# A helical minibinder for a HypC-family chaperone

The target is a bacterial hydrogenase formation chaperone of the HypC/HybG/HupF family, or possibly one domain of it.

Target sequence: MCLAVPGKILEIKQADNAPGVGATGMVDFQGSRMEVGLAFTPDARVGDWVLVHAGFALNVLDEAEALETWKYLQMADVVPVDQSLNESI

Starting binder: SPERARRFVRRTMRRLRRNFEKVSDKFLRAAFKAYVANVRESAKSMPVSPAFAELASDANLDEIDREIDESDNVAELLVSFRAKLMLAELLNQ

A model of the two together, with the target as the first chain:
Amino acid sequence: MCLAVPGKILEIKQADNAPGVGATGMVDFQGSRMEVGLAFTPDARVGDWVLVHAGFALNVLDEAEALETWKYLQMADVVPVDQSLNESI
Amino acid sequence: SPERARRFVRRTMRRLRRNFEKVSDKFLRAAFKAYVANVRESAKSMPVSPAFAELASDANLDEIDREIDESDNVAELLVSFRAKLMLAELLNQ
């Protein structure tokens, strides 16, 4: 939603040879899946955690960093964003 | 706390800058415009804090869109914009 949320890349699709936008990835947000732009994280790979905002991955995180981010978001009481990203919650 | 939020934002922005070093200016400008469009849509479709709403106002986003085309350093423009949005989200209850 409006807060950056960590998710795990499940698969990466190269753009349909369209220059300027880059690859996209299917990202898992604790059971909810969204397609996410990877233009800002060209080194991202399947299995990586990424910090996602407004449909784009902004940073690649290791597992420890992803856990720290989740803890911070839970302390700030903003984690509900994950639960509103997809109707399958 | 505000101090923890600012440190988290600063760390995140440092890593974002490193990513931008690997991306061409042309590609980054296109992706940034797409990002701005998504921010604009998000702010209209859901409740956001007053600070976020100001940063995502049509007036501010139109200015950002123009700056994307004109800036000599689009990477720093994006970093600055994202940092303000992230801080607005983290500090607003």

The target site includes strand residues L51, H53, F56, L58 and N59, and a helix bearing E65, T69, Y72 and L73. Target loops contribute C2 to A4, A39 to D43, A54 and G55. The starting binder cannot be placed reliably on this surface.

All structures and changes in binding described here are calculated, not measured. Each mutant is built on the current lead, the best design up to that point, and compared with it. Target residues are labelled as such; all other residues, and the numbered helices, belong to the binder.

## Positions along helices 1, 2 and 5

What does F32S do in helix 2?

Prediction: Computed binding stays about level. Serine replaces a large aromatic ring with a small polar group, but the binder's placement is uncertain with either residue, so contacts offer no explanation. The starting design remains the current lead.

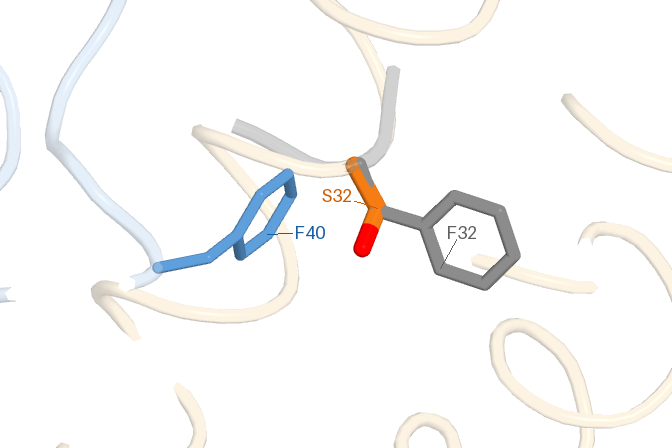
F32S is shown with target F40, with the old side chain in gray, the new one in orange and target residues in blue. Each close-up shows one of several predicted models, with close polar atoms joined by dashes; only those that persist from model to model count as bonds in the text.

How does F32M fare at the same position?

Prediction: There is little change in computed binding, and F32 stays. The flexible, nonpolar methionine only grazes target F40. With phenylalanine, serine and methionine performing alike, this position seems to contribute little in the starting design.

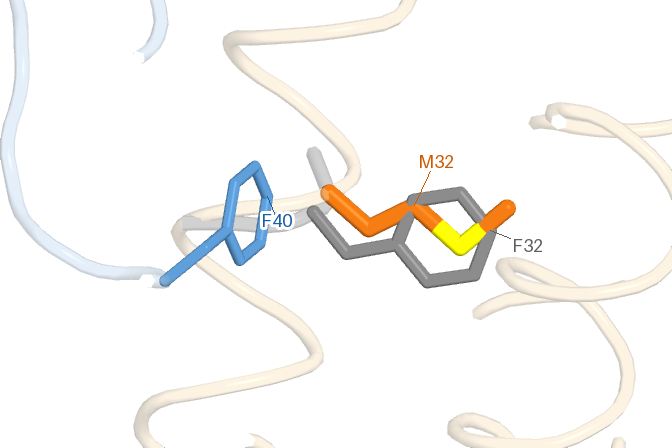
F32M is shown with target F40.

What follows from L90F in helix 5?

Prediction: Computed binding is essentially unchanged. The new ring rests against target L3, a chemically reasonable hydrophobic pairing that is apparently not enough to help. The substitution is set aside.

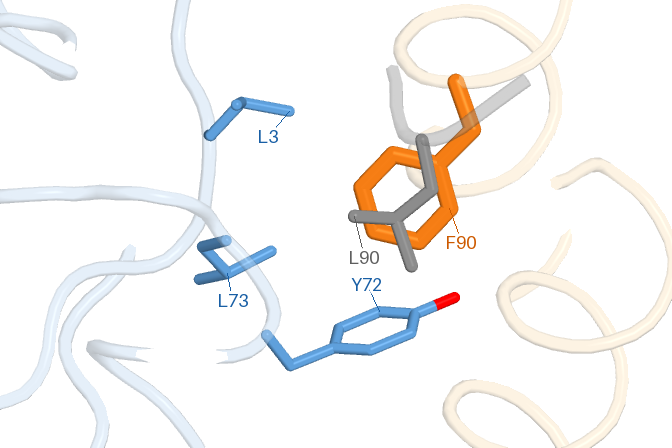
L90F appears with target L3, Y72 and L73.

How does helix 1 respond to A5W?

Prediction: This mutant leaves computed binding about where it was. For all its size, tryptophan makes only glancing contact with target Y72 and A76, so it probably buries little extra surface. A5 is retained.

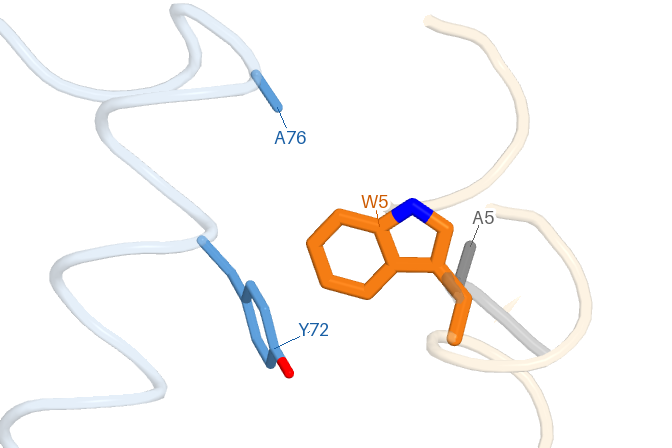
A5W is drawn with target Y72 and A76.

What is the effect of A31L in helix 2?

Prediction: Computed binding goes down, so alanine stays. Neither version settles into a dependable arrangement on the target. Leucine may need more room than this position offers, but there are no reliable contacts to confirm that.

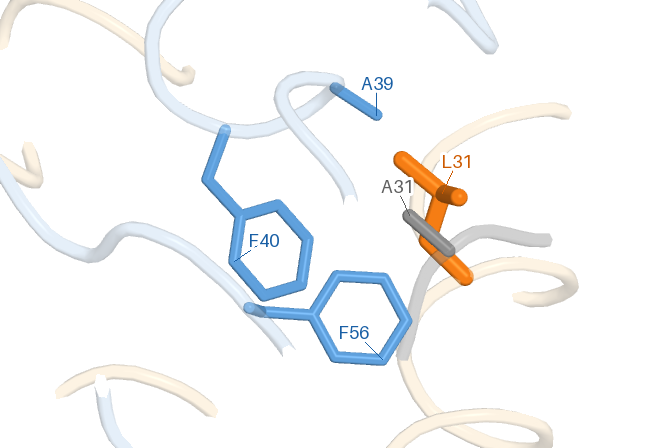
A31L is shown with target A39, F40 and F56.

## Around target F40

What happens with L78Q in helix 5?

Prediction: Computed binding goes up, and this mutant becomes the current lead. Where the leucine version has no well-defined placement, Q78 lies against target F40. Glutamine can cover part of an aromatic ring while leaving its amide accessible to water, which may suit a partly exposed position.

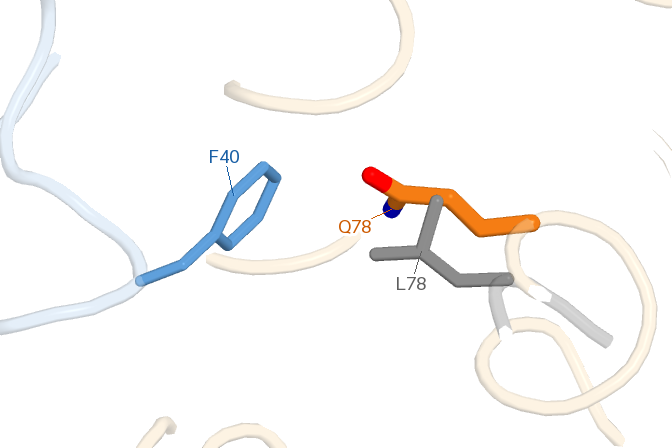
L78Q appears with target F40.

How does F20L in helix 1 compare?

Prediction: Computed binding goes up sharply, and F20L joins L78Q in the current lead. Both the old ring and the new leucine contact target F40, but the interface shifts elsewhere. Target N59 gains hydrogen bonds with N19 and with the backbones of T12 and L16. Meanwhile, T12 leaves target L51, and R82 loses its hydrogen bond to the backbone of target H53. The smaller leucine plausibly lets helix 1 settle better along the target strand while still covering the aromatic ring.

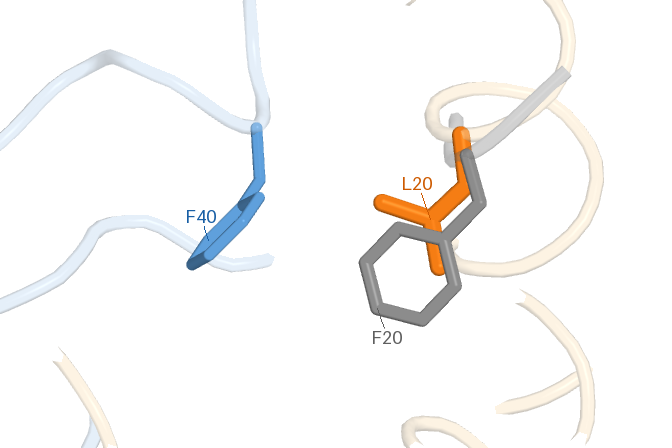
F20L is drawn with target F40.

## The target's amino terminus and helix

What does E89W do in helix 5?

Prediction: Computed binding goes down steeply, and E89 is kept. Glutamate sits against target C2 and L3, forming hydrogen bonds with the backbone of target L3 and with target H53. Tryptophan contacts target L3 and V78, and M86 picks up target A4, but those hydrogen bonds disappear. Added hydrophobic contact seems a poor exchange for a well-placed carboxylate, whose hydrogen-bond acceptors tryptophan cannot reproduce.

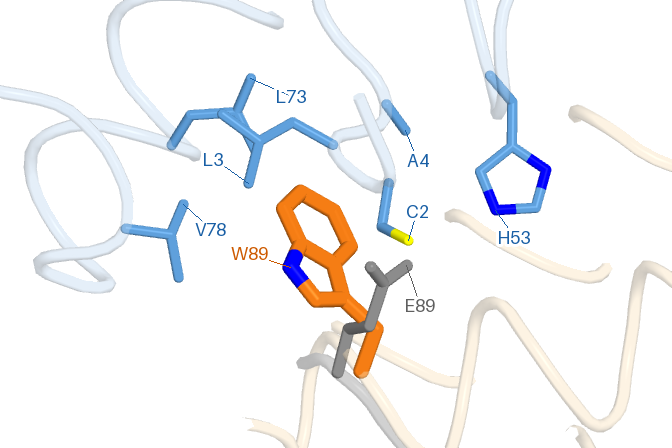
E89W is shown with target C2, L3, A4, H53, L73 and V78.

What comes of F8Y in helix 1?

Prediction: Computed binding holds roughly steady. F8 lies against target T69 and Y72, whereas tyrosine only brushes target L51 and T69. R82 also loses contact with target L58, and M86 with target H53. These losses do not explain the level result, and the current lead retains F8.

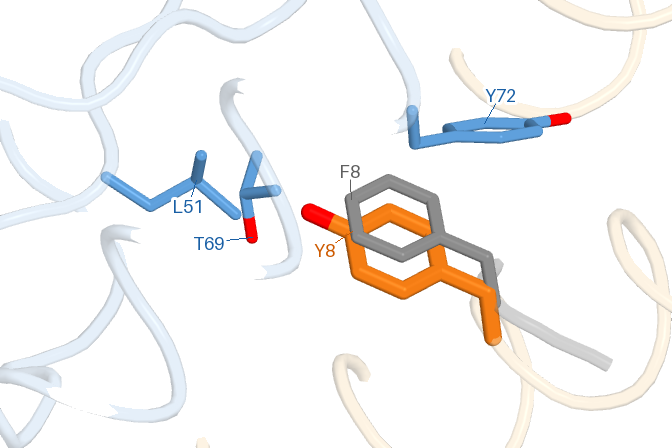
F8Y appears with target L51, T69 and Y72.

## The target's loops and strands

How does F27E + S42I in helix 2 perform?

Prediction: With this pair, computed binding goes up, and both substitutions are carried forward. F27 leans on target V21, G22 and A39, while glutamate only skims those residues and target G20. Farther along the helix, the faint contact of S42 with target C2 gives way to isoleucine resting on target A54.

Isoleucine may add useful nonpolar contact, and glutamate may suit a water-exposed edge. Neither substitution is tested alone, so the gain belongs to the pair.

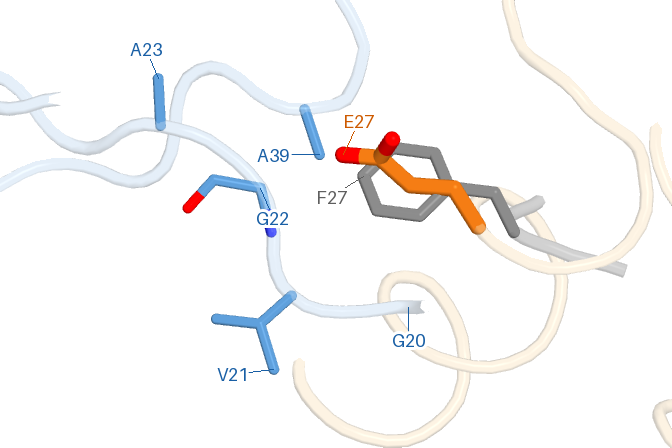
F27E is drawn with target G20, V21, G22, A23 and A39.

What is the result of M86Y in helix 5?

Prediction: M86Y sends computed binding down and is not adopted. Methionine fits against target H53, while tyrosine contacts target A4 instead. A flexible side chain can probably follow the histidine's surface in a way that the rigid, bulkier ring cannot.

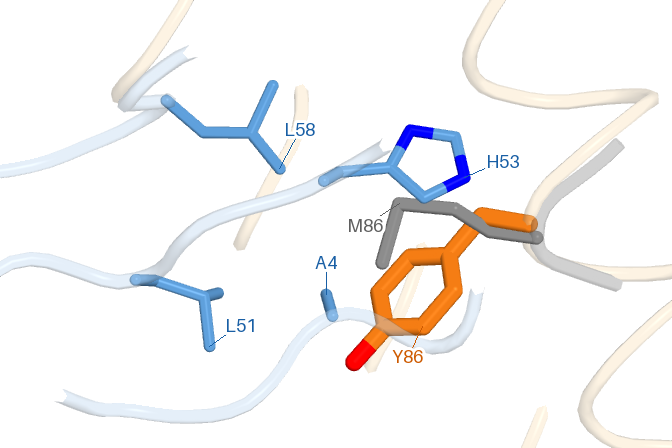
M86Y is shown with target A4, L51, H53 and L58.

How does K22R in helix 1 fare?

Prediction: Computed binding hardly moves. Lysine and arginine each form a salt bridge with target D43, although close packing shifts from target P42 to target D43. The preserved charge pairing may explain the similar result. K22 remains.

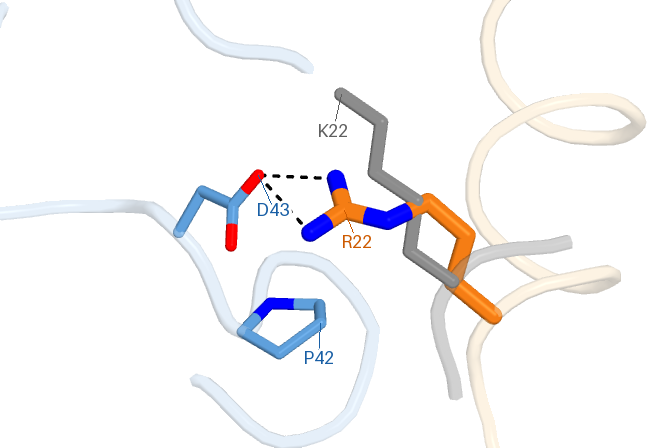
K22R appears with target P42 and D43.

What happens when R15D reverses a charge in helix 1?

Prediction: Computed binding comes out much the same. Arginine contacts target N59, hydrogen-bonds to the backbone of target V60 and forms a salt bridge with target E65. Aspartate keeps only the contact with target N59. Hydrogen bonds from N19 to target N59 and from R82 to target H53 also vanish.

The contacts alone would suggest a penalty. Perhaps these polar groups are nearly as well satisfied by water as by each other. R15 stays in the current lead.

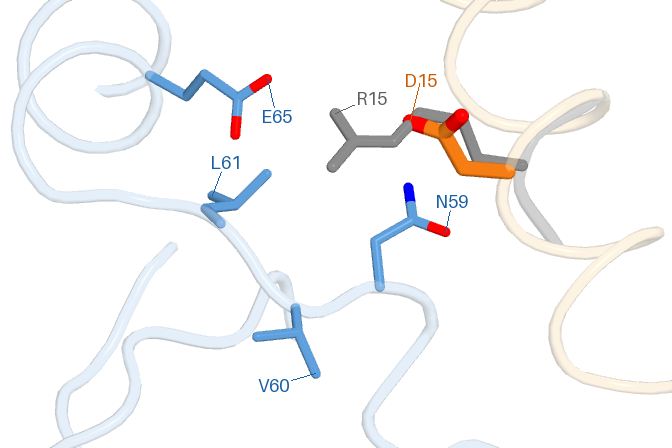
R15D is drawn with target N59, V60, L61 and E65.

What about K26E, a charge reversal in helix 2?

Prediction: No clear shift appears in computed binding, so K26 stays. Neither residue engages the target consistently, which fits a position tolerant of either charge. Elsewhere, F8 gains contact with target L73 and K22 with target D43, without evident benefit.

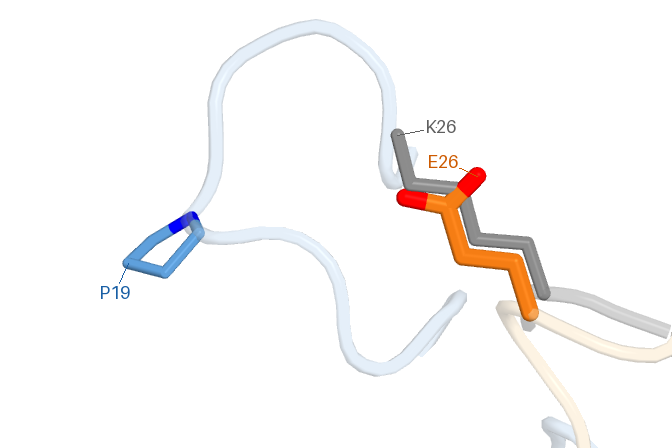
K26E is shown with target P19.

What does R82V do in helix 5?

Prediction: Computed binding goes up, making this mutant the current lead. Arginine contacts target L58 and hydrogen-bonds to target H53; valine keeps just the contact with the leucine. The hydrogen bonds linking target N59 to N19 and to the L16 backbone are lost as well.

A compact hydrophobic residue may suit target L58 better than a long, charged one that must shed water and give up mobility. Hydrogen bonds alone are evidently an incomplete guide to predicted binding.

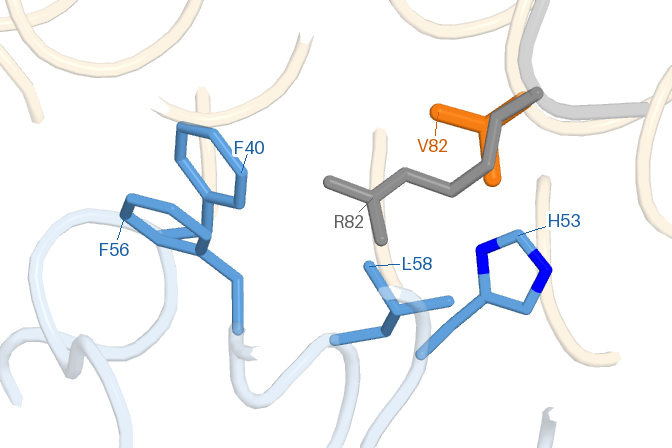
R82V appears with target F40, H53, F56 and L58.

## Helix 2 and the end of helix 5

How does A31F + E89I compare?

Prediction: Computed binding goes down, and neither substitution is kept. A31 contacts target F40, and phenylalanine extends that reach to target V21, G22 and A39. Isoleucine meets target L3 and V78 but lacks the glutamate's contact with target C2 and its hydrogen bonds to target L3 and H53.

Elsewhere, K22, M86 and L90 gain contacts with target D43, A4 and Y72, respectively, while V23, A30 and A34 lose theirs with target P42, G20 and F56. The ring may displace helix 2, and losing the carboxylate may also hurt. These readings agree with A31L and E89W, but this mutant cannot separate them.

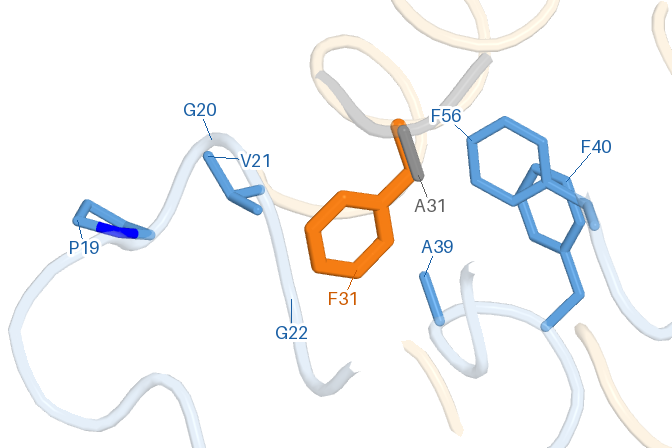
A31F is drawn with target P19, G20, V21, G22, A39, F40 and F56.

What is the effect of A34G in helix 2?

Prediction: Computed binding is about even with the current lead. Alanine's methyl group rests on target F56, which glycine scarcely reaches. That small contact appears dispensable, but removing it brings no advantage, so A34 stays.

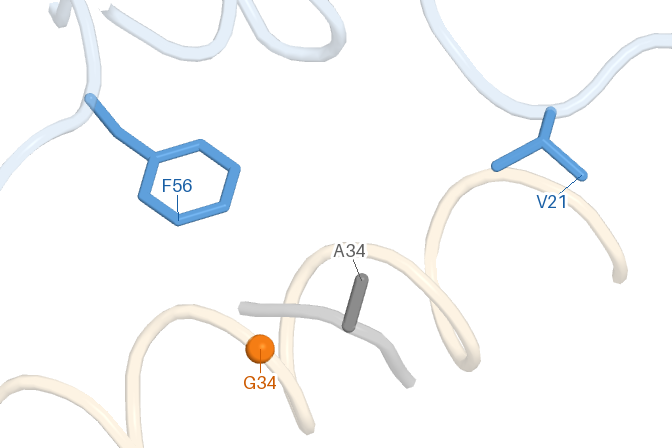
A34G is shown with target V21 and F56.

## The whole interface

The best design carries F20L + F27E + S42I + L78Q + R82V. Its computed binding is far above that of the starting binder, and its interface is modelled with confidence.

Final binder: SPERARRFVRRTMRRLRRNLEKVSDKELRAAFKAYVANVREIAKSMPVSPAFAELASDANLDEIDREIDESDNVAELQVSFVAKLMLAELLNQ

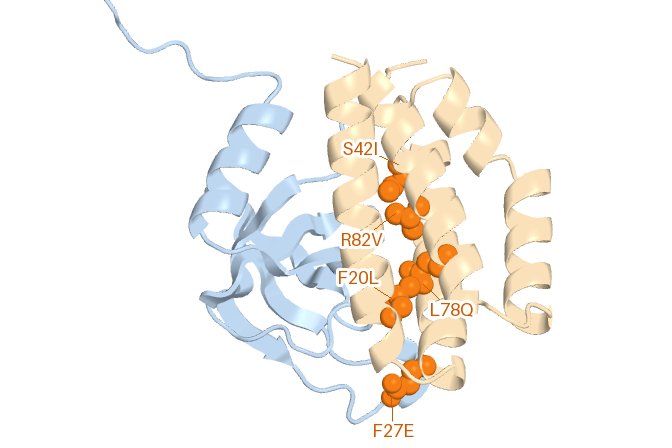
The final complex shows the target in pale blue and the binder in pale orange, with side chains that differ from the start as orange spheres.

The predictions favor a surface built from helices 1, 2 and 5. Around target F40, they favor leucine over phenylalanine at position 20, glutamine over leucine at 78 and a small alanine at 31, with L28 and Y35 completing the patch. Y35 also contacts target A54 and F56 and hydrogen-bonds to target H53, while N38 bonds to the backbone of target A54. No substitution tests L28, Y35 or N38. I42, against target A54, is supported only together with E27.

Along helix 1, aromatic F8 meets the target helix, and T12 and N19 form hydrogen bonds with the target strand. R15 and K22 supply salt bridges, though the charge at 15 appears optional. On helix 5, the predictions favor compact, nonpolar V82 against target L58, flexible M86 against target H53, and the E89 carboxylate bonding to target H53 and the backbone of target L3.

For higher computed binding, avoid bulk at position 31, tyrosine at 86 and especially a hydrophobic replacement for E89.